# Refining a nanobody against ribonuclease VapC

VapC is a bacterial ribonuclease, the toxin of a toxin–antitoxin pair. The site considered here is mostly helical, with hydrophobic side chains lying among polar and charged ones.

Target sequence: MIVDSSAMVAMLWKEPEAAPFLSAIIAAGGGLISAGNYLEASIVIDKQRDPAISAGLDNLLAELEIDIAPVTATQARLARQAYRDFGRGSGHPAKLNYGDCFAYALAVERGEPLLYKGDDFAHAGLARVVA

Starting nanobody (VHH): DVQLVESGGGVVQPGGSLRLSCVASGYIFGIIIIGWYRQAPGKEREKVAHIAIGVGPLYADSAKGRFTISRDESKNTVYLQMNSLRPEDTAAYYCRAFDLATLRPYWGQGTLVTVSS

The predicted pose of the binder on its target:
Amino acid sequence: MIVDSSAMVAMLWKEPEAAPFLSAIIAAGGGLISAGNYLEASIVIDKQRDPAISAGLDNLLAELEIDIAPVTATQARLARQAYRDFGRGSGHPAKLNYGDCFAYALAVERGEPLLYKGDDFAHAGLARVVA
Amino acid sequence: DVQLVESGGGVVQPGGSLRLSCVASGYIFGIIIIGWYRQAPGKEREKVAHIAIGVGPLYADSAKGRFTISRDESKNTVYLQMNSLRPEDTAAYYCRAFDLATLRPYWGQGTLVTVSS
């Protein structure tokens, strides 16, 4: 499965979605997060300026066996098309932002379902991880 | 913080059985994964079995069919029942928990298991 930054942040902040997300990832034996989404999540966490919380991101990735996938040129081209089709200003209800495009591109390239919070990808034609 | 204390190790003949115990104490309400690792002399520490939130027991291939992990919530204790023990099961066995509240793992001190005639 592919893990979006929204799901990662939900687990780090212990939001109500954290338990089903953790269970889904553990049952699958791990997952992938785009390097773009890793940075996005790290920026959110590191705003706290607390070294223990900052270490928590990497500890959680290691615990859940989530690997950081590189952003490739192929993914960048997929992400560009995704933003044209589903991004803000496209008229599409998905309204993907910059960070969403990394998760989208990785999910499409890998042919794997996406784990995310909320409805950001609901209309983008991706398989969703049932959590 | 979480504290883990193992017990139940010892010397046993091949084909024998042992039951390891891990008592968890401190602020334990954030533990989402708890289980057992082992380290044989000269080898890397390896996962044996664990219980995870919403998933239940999970086993390494080397443990399947011989070892059973279980939990007694009333005693905050996790057990590893080891049956049909072999000399290659000789190792230090460690309890490990991952706590979501602190986003870090915690380790016990280890208990030694020796399988020899």
């Amino acid at each position: 499965m592919i893990v979006d930054s929204s799901a990662m942040v939900a687990m780090l902040w212990k939001e109500p979605e954290a338990a089903p997300f953790l269970s889904a990832i553990i049952a699958a034996g791990g997952g992938l997060i785009s390097a773009g989404n890793y940075l996005e999540a790290s920026i959110v966490i590191d705003k706290q300026r607390d070294p223990a919380i900052s270490a928590g991101l990497d500890n959680l990735l290691a615990e859940l066996e989530i690997d950081i996938a590189p952003v490739t040129a192929t993914q960048a081209r997929l992400a560009r098309q995704a933003y044209r089709d589903f991004g803000r200003g496209s008229g599409h209800p998905a309204k993907l932002n910059y960070g969403d495009c990394f998760a989208y591109a990785l999910a499409v390239e890998r042919g794997e379902p996406l784990l995310y919070k909320g409805d950001d990808f609901a209309h983008a034609g991706l398989a969703r991880v049932v959590a | 913080d979480v504290q883990l204390v193992e017990s139940g190790g010892g010397v046993v003949q091949p084909g024998g059985s042992l039951r390891l115990s891990c008592v968890a104490s401190g602020y334990i309400f954030g533990i989402i994964i708890i289980g057992w690792y082992r380290q044989a002399p000269g080898k890397e520490r390896e996962k044996v079995a664990h219980i995870a939130i919403g998933v239940g027991p999970l086993y390494a291939d080397s443990a399947k069919g011989r070892f059973t992990i279980s939990r007694d919530e009333s005693k905050n204790t996790v057990y590893l029942q080891m049956n049909s023990l072999r000399p290659e099961d000789t190792a230090a066995y460690y309890c490990r928990a991952f706590d979501l509240a602190t986003l870090r793992p915690y380790w016990g001190q280890g208990t030694l298991v020796t399988v020899s005639s």

Residues are numbered sequentially along each chain, not by an antibody scheme. All structures and binding outcomes here are computed predictions, with no measurements behind them.

In the starting model, the binder's CDR1 and CDR2 loops cover target Leu22, Ser23, Ile26 and Ala27, while CDR3 reaches from target Leu12 and Lys14 to the helix bearing Gly56, Asn59, Leu60 and Glu63. Binder Arg96 forms a salt bridge with target Glu63, as does framework Lys47 with target Glu65. Each variant is built from and compared with the template, meaning the best design so far.

## 1. Ile53→Gln/Phe98→Asn

Binder Ile53, in CDR2, makes a backbone hydrogen bond to target Ser23. Phe98, in CDR3, lies against target Asn59, Leu60 and Glu63.

The pair is predicted to destabilize the complex severely and is dropped. No reliable binding pose emerges. A small amide probably cannot cover the helix as a phenyl ring does, although either swap could be responsible.

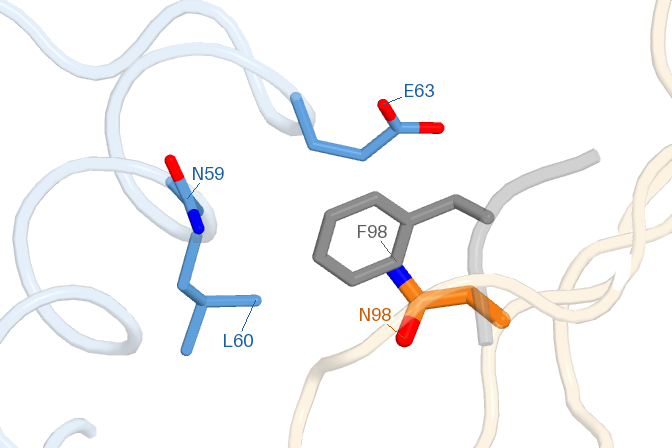
Phe98→Asn, with the old side chain in gray, the new one in orange, and target Asn59, Leu60 and Glu63 in blue. Only one of the repeated predictions is pictured each time, with dashes for its possible hydrogen bonds; the description keeps to bonds found in a majority of the models.

## 2. Ile33→Lys/Pro57→Thr

In CDR1, Ile33 rests against target Ile26 and Glu63. Pro57, in CDR2, has no lasting contact with the target.

Predicted binding is improved, and this variant becomes the template. Lys33 trades the packing for a salt bridge with target Glu63, while Thr57 stays out of contact. Giving the carboxylate a positive neighbor is the likely benefit, though an indirect effect of removing the proline cannot be excluded.

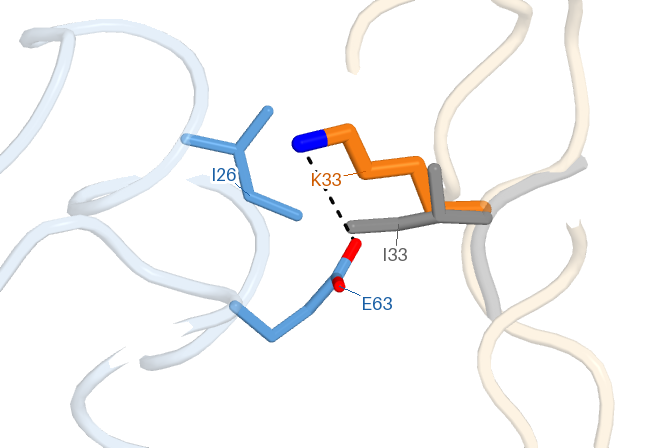
Ile33→Lys beside target Ile26 and Glu63.

## 3. Gly54→Lys/Leu103→Tyr

Gly54 of CDR2 only grazes target Ser23. Leu103 of CDR3 sits against target Leu12 and Gly56 and makes a backbone hydrogen bond to Asn59.

Predicted affinity is much lower, so the template stands. Tyr103 keeps those contacts, adds packing with target Lys14 and the target's own Ile53, and hydrogen-bonds to Lys14 and the Leu12 backbone. Lys54 merely brushes target Ala19 and Ser23. Meanwhile, binder Leu100 loses its backbone hydrogen bond to target Lys14 and its packing against Leu22. The bulky tyrosine may gain its contacts at the expense of the rest of the loop.

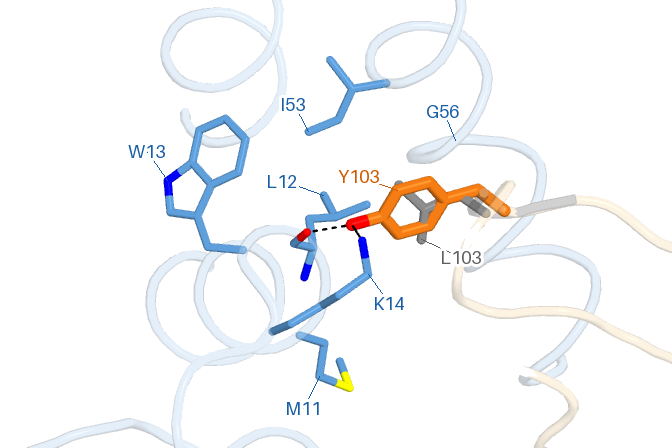
Leu103→Tyr among target Met11, Leu12, Trp13, Lys14, Ile53 and Gly56.

## 4. Val55→Ala/Arg104→Ser

Val55 of CDR2 nestles against target Ser23, Ile26 and Ala27. Arg104 of CDR3 has only marginal contact with target Asn59.

This variant underperforms in silico and is set aside. Ala55 still meets target Ile26 and Ala27 but no longer Ser23, and Ser104 remains peripheral. Binder Leu100 also loses its hydrogen bond to target Lys14. Alanine plausibly underfills the patch, though the CDR3 swap may contribute.

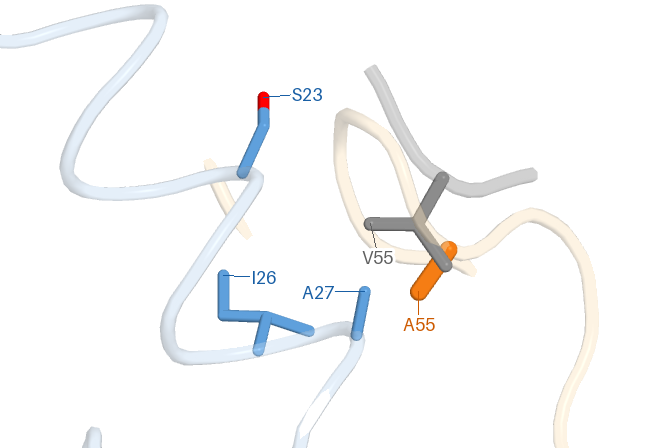
Val55→Ala against target Ser23, Ile26 and Ala27.

## 5. Ala101→Glu/Leu103→His

Ala101 of CDR3 just reaches target Lys14, while binder Leu103 contacts target Leu12, Gly56 and Asn59.

The predicted effect is negative, and neither swap is kept. Glu101 forms a salt bridge with target Lys14. His103 retains the Gly56 and Asn59 contacts but exchanges packing on target Leu12 for a hydrogen bond to its backbone. As in variant 3, binder Leu100 loses its Lys14 hydrogen bond and Leu22 packing, which suggests that the new polar contacts do not repay the disturbance.

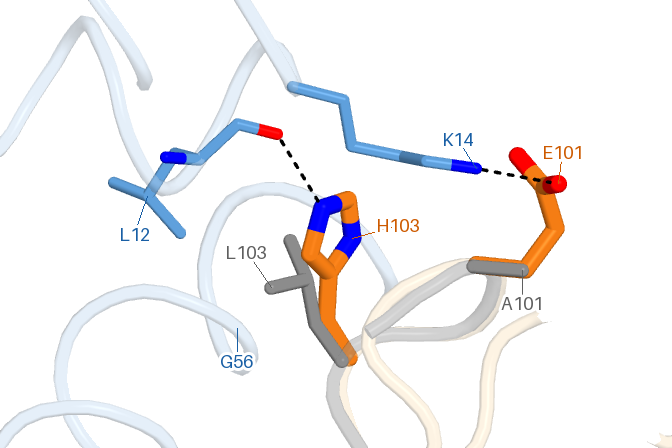
Leu103→His/Ala101→Glu near target Leu12, Lys14 and Gly56.

## 6. Phe98→Ile/Leu103→Ser

Both binder residues meet the same target helix: Phe98 at Asn59, Leu60 and Glu63, and Leu103 at Gly56 and Asn59. Leu103 also touches target Leu12.

Predicted binding is sharply reduced, leaving the template as it was. The nanobody cannot be placed with confidence. Shrinking both side chains probably removes too much hydrophobic surface from CDR3.

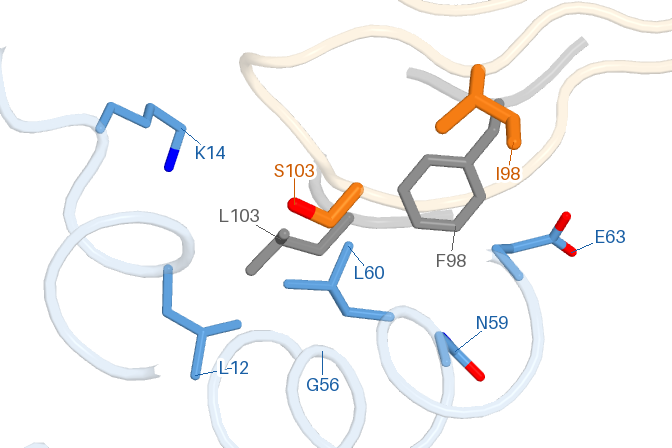
Leu103→Ser/Phe98→Ile with target Leu12, Lys14, Gly56, Asn59, Leu60 and Glu63.

## 7. Ile53→Leu/Leu103→Asn

Binder Ile53 has its backbone hydrogen bond to target Ser23. Leu103 leans on target Leu12 and Gly56 and bonds to Asn59.

The variant underperforms by a wide margin in silico and is discarded. Leu53 preserves the Ser23 bond, and Asn103 loses only the Leu12 packing. So small a change in contacts hardly explains the size of the drop. One possible cost is stripping water from an amide that finds no new partner.

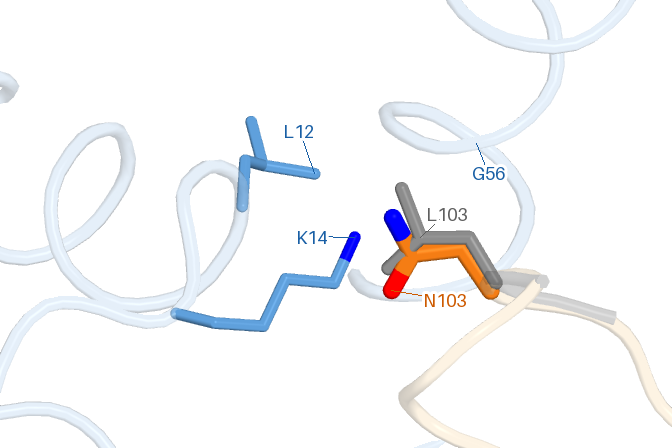
Leu103→Asn beside target Leu12, Lys14 and Gly56.

## 8. Leu100→Met/Leu103→Val

Leu100 of CDR3 lies against target Lys14 and Leu22, with a backbone hydrogen bond to Lys14. Binder Leu103 meets target Leu12, Gly56 and Asn59.

Together these swaps are predicted to stabilize the complex, and both enter the template. Met100 keeps the hydrogen bond and the Leu22 contact, and now packs against target Leu60 instead of Lys14. Val103 lets go of target Leu12 but holds Gly56 and Asn59, so the Leu12 contact appears dispensable. Flexible methionine may fit better between the target leucines while valine keeps position 103 nonpolar, but their contributions are not separated.

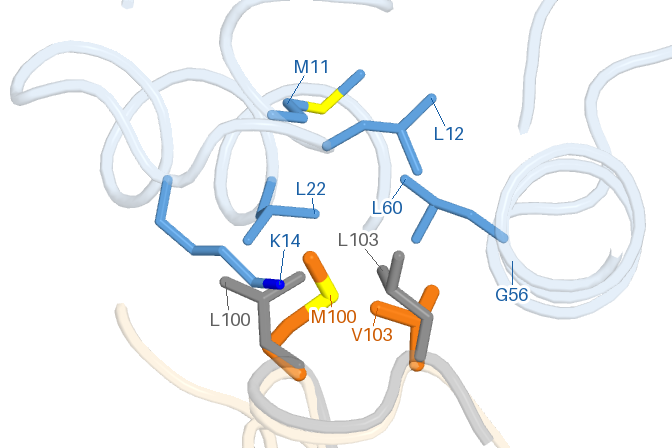
Leu103→Val/Leu100→Met among target Met11, Leu12, Lys14, Leu22, Gly56 and Leu60.

## 9. Phe98→Leu/Ala101→Gly

Binder Phe98 spans target Asn59, Leu60 and Glu63, whereas Ala101 skims target Lys14.

The predicted effect is strongly negative, and the template is retained. Leu98 reaches only target Glu63. Gly101 takes over the backbone hydrogen bond to target Lys14 from Met100, which also leaves Leu22 and Leu60. Elsewhere, binder Phe29 meets target Lys14, and binder Lys33 and Gly54 gain hydrogen bonds to target Glu63 and Ser23, respectively. These additions seem unable to replace the hydrophobic packing of CDR3.

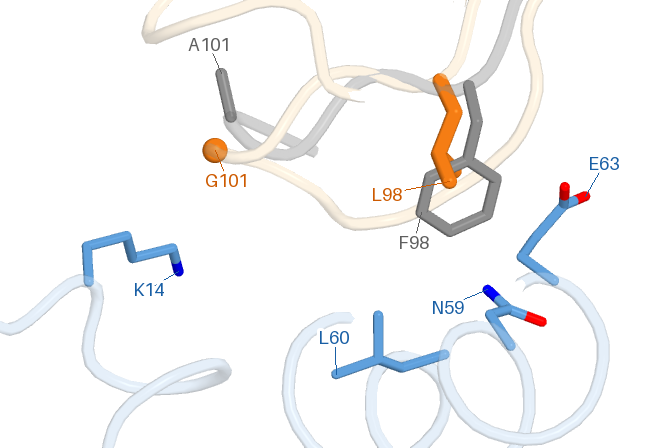
Phe98→Leu/Ala101→Gly with target Lys14, Asn59, Leu60 and Glu63.

## 10. Lys33→Ile/Val103→Leu

Both swaps restore starting residues. Binder Lys33 pairs with target Glu63, and Val103 contacts target Gly56 and Asn59.

Predicted affinity is lower, so lysine and valine stay. Ile33 again lies against target Ile26 and Glu63, and Leu103 regains target Leu12. Losing the salt bridge is a likely cost, in line with variant 2, although leucine may also be a poorer neighbor for Met100.

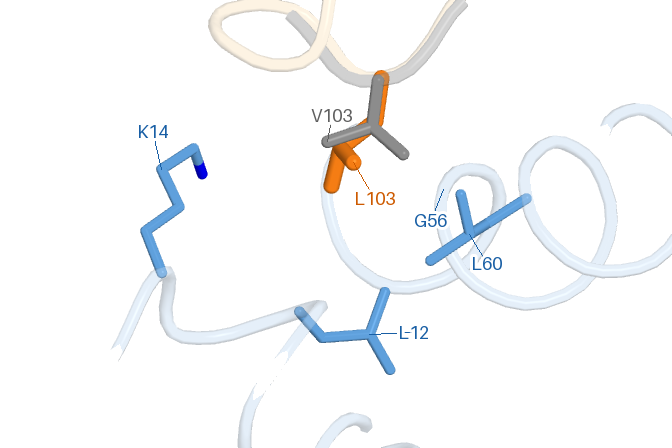
Val103→Leu near target Leu12, Lys14, Gly56 and Leu60.

## 11. Gly54→His/Phe98→His

Binder Gly54 sits at the fringe of target Ser23, and Phe98 covers target Asn59, Leu60 and Glu63.

With the histidines, predicted binding is greatly reduced, and neither is carried forward. The model offers no dependable pose. Histidine is aromatic but smaller and more polar than phenylalanine, so it may suit target Leu60 poorly. At position 54 it may also distort CDR2.

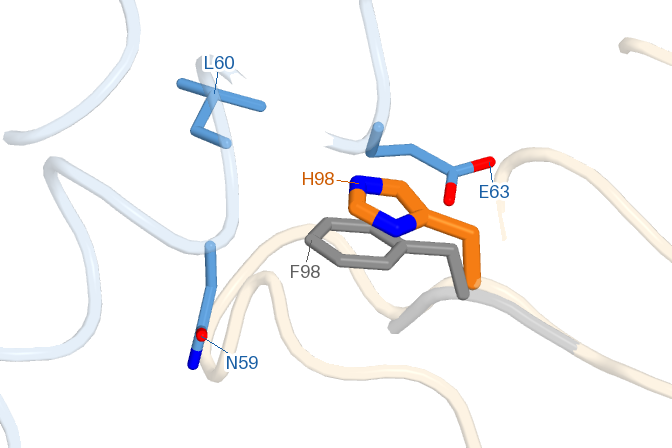
Phe98→His, with the variant laid onto the earlier design's pose, beside target Asn59, Leu60 and Glu63.

## 12. Ile53→Ser/Arg96→Asn

In the current template, binder Ile53 touches target Ala19 and Leu22 besides making its backbone hydrogen bond to Ser23. Arg96 of CDR3 forms a salt bridge with target Glu63.

This variant outperforms the template in silico and replaces it. Ser53 keeps only the backbone bond, and Asn96 makes no persistent target contact. Binder Pro105 now rests on target Asn59, while Met100 loses target Leu60. The contacts, mostly losses, do not readily explain the gain. Perhaps Lys33 already satisfies target Glu63, making the arginine expendable.

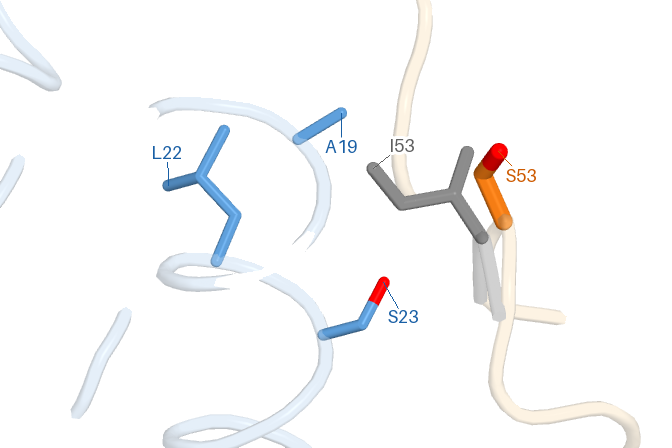
Ile53→Ser beside target Ala19, Leu22 and Ser23.

## 13. Val55→Pro/Phe98→Tyr

Binder Val55 covers target Ser23, Ile26 and Ala27, while Phe98 lies over target Asn59, Leu60 and Glu63.

The swaps are predicted to destabilize the complex greatly and are not kept. No convincing pose is found. Proline removes a backbone NH and could bend CDR2, while tyrosine adds a hydroxyl where there may be no room or partner for it.

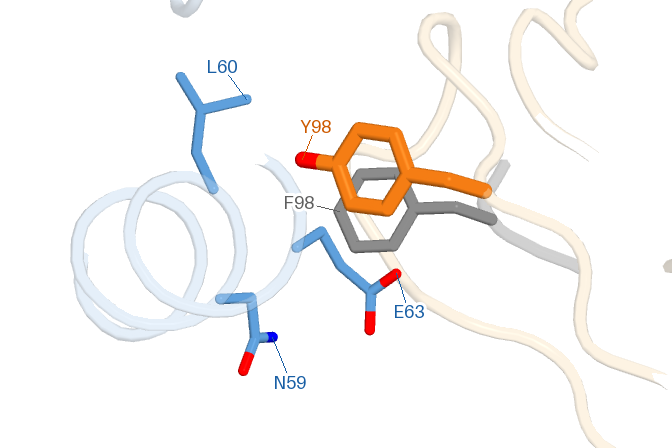
Phe98→Tyr with target Asn59, Leu60 and Glu63.

## 14. Ser53→His/Gly54→Leu

These CDR2 neighbors both face target Ser23, Ser53 through a backbone hydrogen bond and Gly54 through a glancing contact.

Predicted affinity is far lower, and the template stays. The nanobody adopts a different pose, with Leu54 against target Gly56, Asn59, Leu60 and Glu63, and both new residues making backbone hydrogen bonds to Glu63. CDR2 thus occupies the surface that CDR3 held, possibly because the enlarged loop no longer fits beside Ser23.

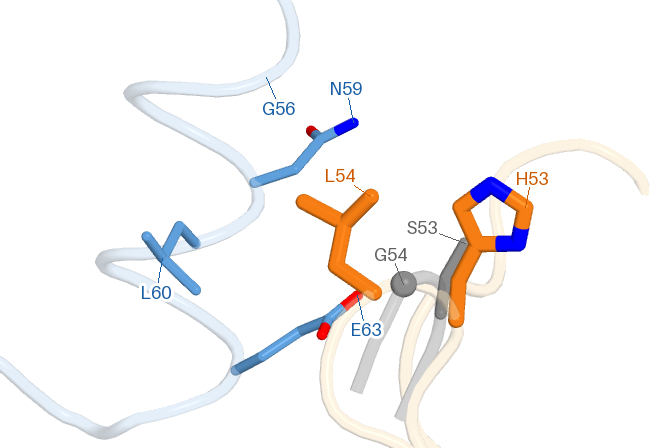
Gly54→Leu/Ser53→His, with the old binder laid onto the new pose, near target Gly56, Asn59, Leu60 and Glu63.

## 15. Lys33→Leu/Val55→Leu

Binder Lys33 supplies the salt bridge to target Glu63, and Val55 fits against target Ser23, Ile26 and Ala27.

In silico, the pair underperforms heavily and is rejected. Leu33 lies against target Ile26 and Glu63, and Leu55 keeps valine's partners. However, binder Ala52 loses target Ile26, and Ser53 loses its bond to target Ser23. The longer side chain at position 55 may lift CDR2 away, and with Arg96 already gone, Glu63 is left without a salt bridge from the binder.

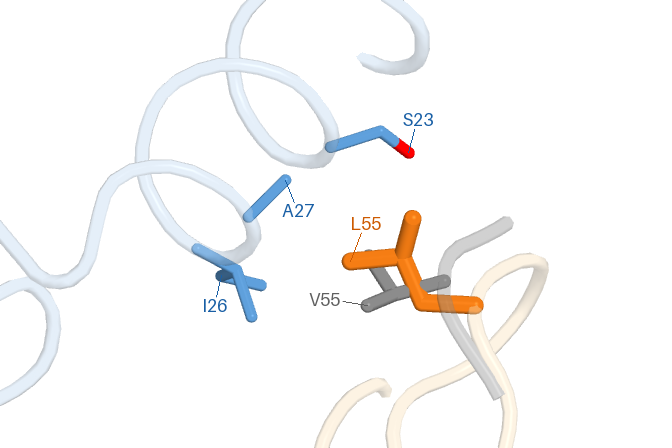
Val55→Leu against target Ser23, Ile26 and Ala27.

## 16. Gly54→Ser/Phe98→Tyr

Binder Gly54 lightly touches target Ser23, and the Phe98 ring presses on target Asn59, Leu60 and Glu63.

The predicted effect is large and negative, so neither swap is adopted. The binder docks differently: Ser54 hydrogen-bonds to target Glu63, and Tyr98 moves to target Ala62. Even modest polar additions appear able to upset the original fit, though either could drive the shift.

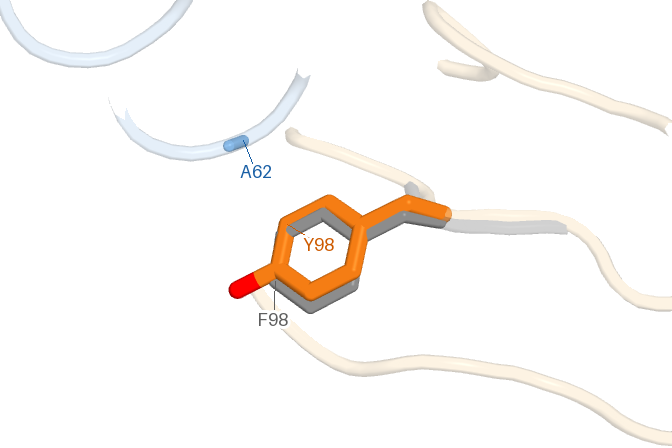
Phe98→Tyr, with the old binder laid onto the new pose, beside target Ala62.

## 17. Lys33→Ile/Phe98→Tyr

Both binder residues meet target Glu63, Lys33 by a salt bridge and Phe98 by packing that extends to Asn59 and Leu60.

Predicted binding is steeply reduced, and the template is kept. No trustworthy pose results. Ile33 permits a defined pose in earlier designs, which casts suspicion on the tyrosine, but those designs still have Arg96 to pair with target Glu63.

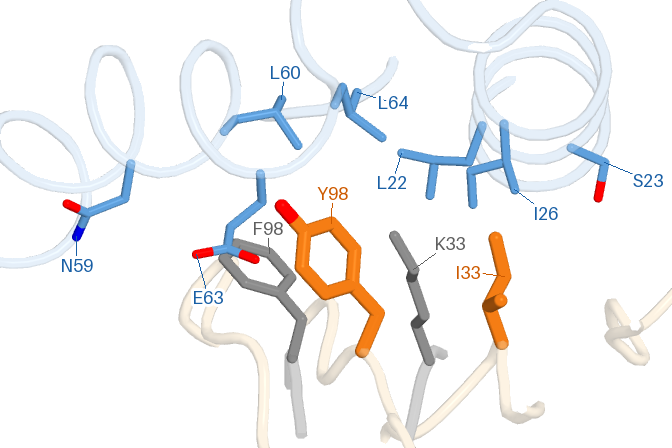
Phe98→Tyr/Lys33→Ile among target Leu22, Ser23, Ile26, Asn59, Leu60, Glu63 and Leu64.

## The resulting design and its lessons

The best design is variant 12, with predicted binding far improved over the start. It carries Ile33→Lys/Ile53→Ser/Pro57→Thr/Arg96→Asn/Leu100→Met/Leu103→Val, and its interface is modelled with confidence.

Final sequence: DVQLVESGGGVVQPGGSLRLSCVASGYIFGIIKIGWYRQAPGKEREKVAHIASGVGTLYADSAKGRFTISRDESKNTVYLQMNSLRPEDTAAYYCNAFDMATVRPYWGQGTLVTVSS

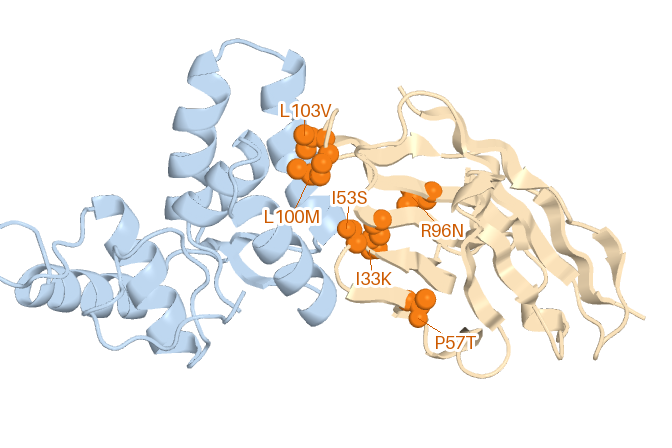
The final complex, with the target in pale blue, the binder in pale orange and the side chains that differ from the start as orange spheres.

Because the swaps come in pairs, preferences at single positions are inferences. In CDR3, the predictions favor phenylalanine at 98, lying over target Asn59, Leu60 and Glu63. Every variant that replaces it fares far worse, even with tyrosine. They also favor methionine at 100, against target Leu22 and backbone-bonded to Lys14, together with a compact, nonpolar valine at 103 over target Gly56.

In CDR1, the predictions favor lysine at 33 as a positive partner for target Glu63. In CDR2, they favor a close approach to the target helix, with glycine at 54, valine at 55 and a residue at 53 that keeps the backbone bond to target Ser23, for which serine suffices. Binder Ile32, Lys47, Ala52 and Pro105 also contact the target, but no variant tests them.

The predictions argue against polar side chains at 103, added bulk at 54, resizing the valine at 55, and new contacts that come at the cost of dislodging residue 100.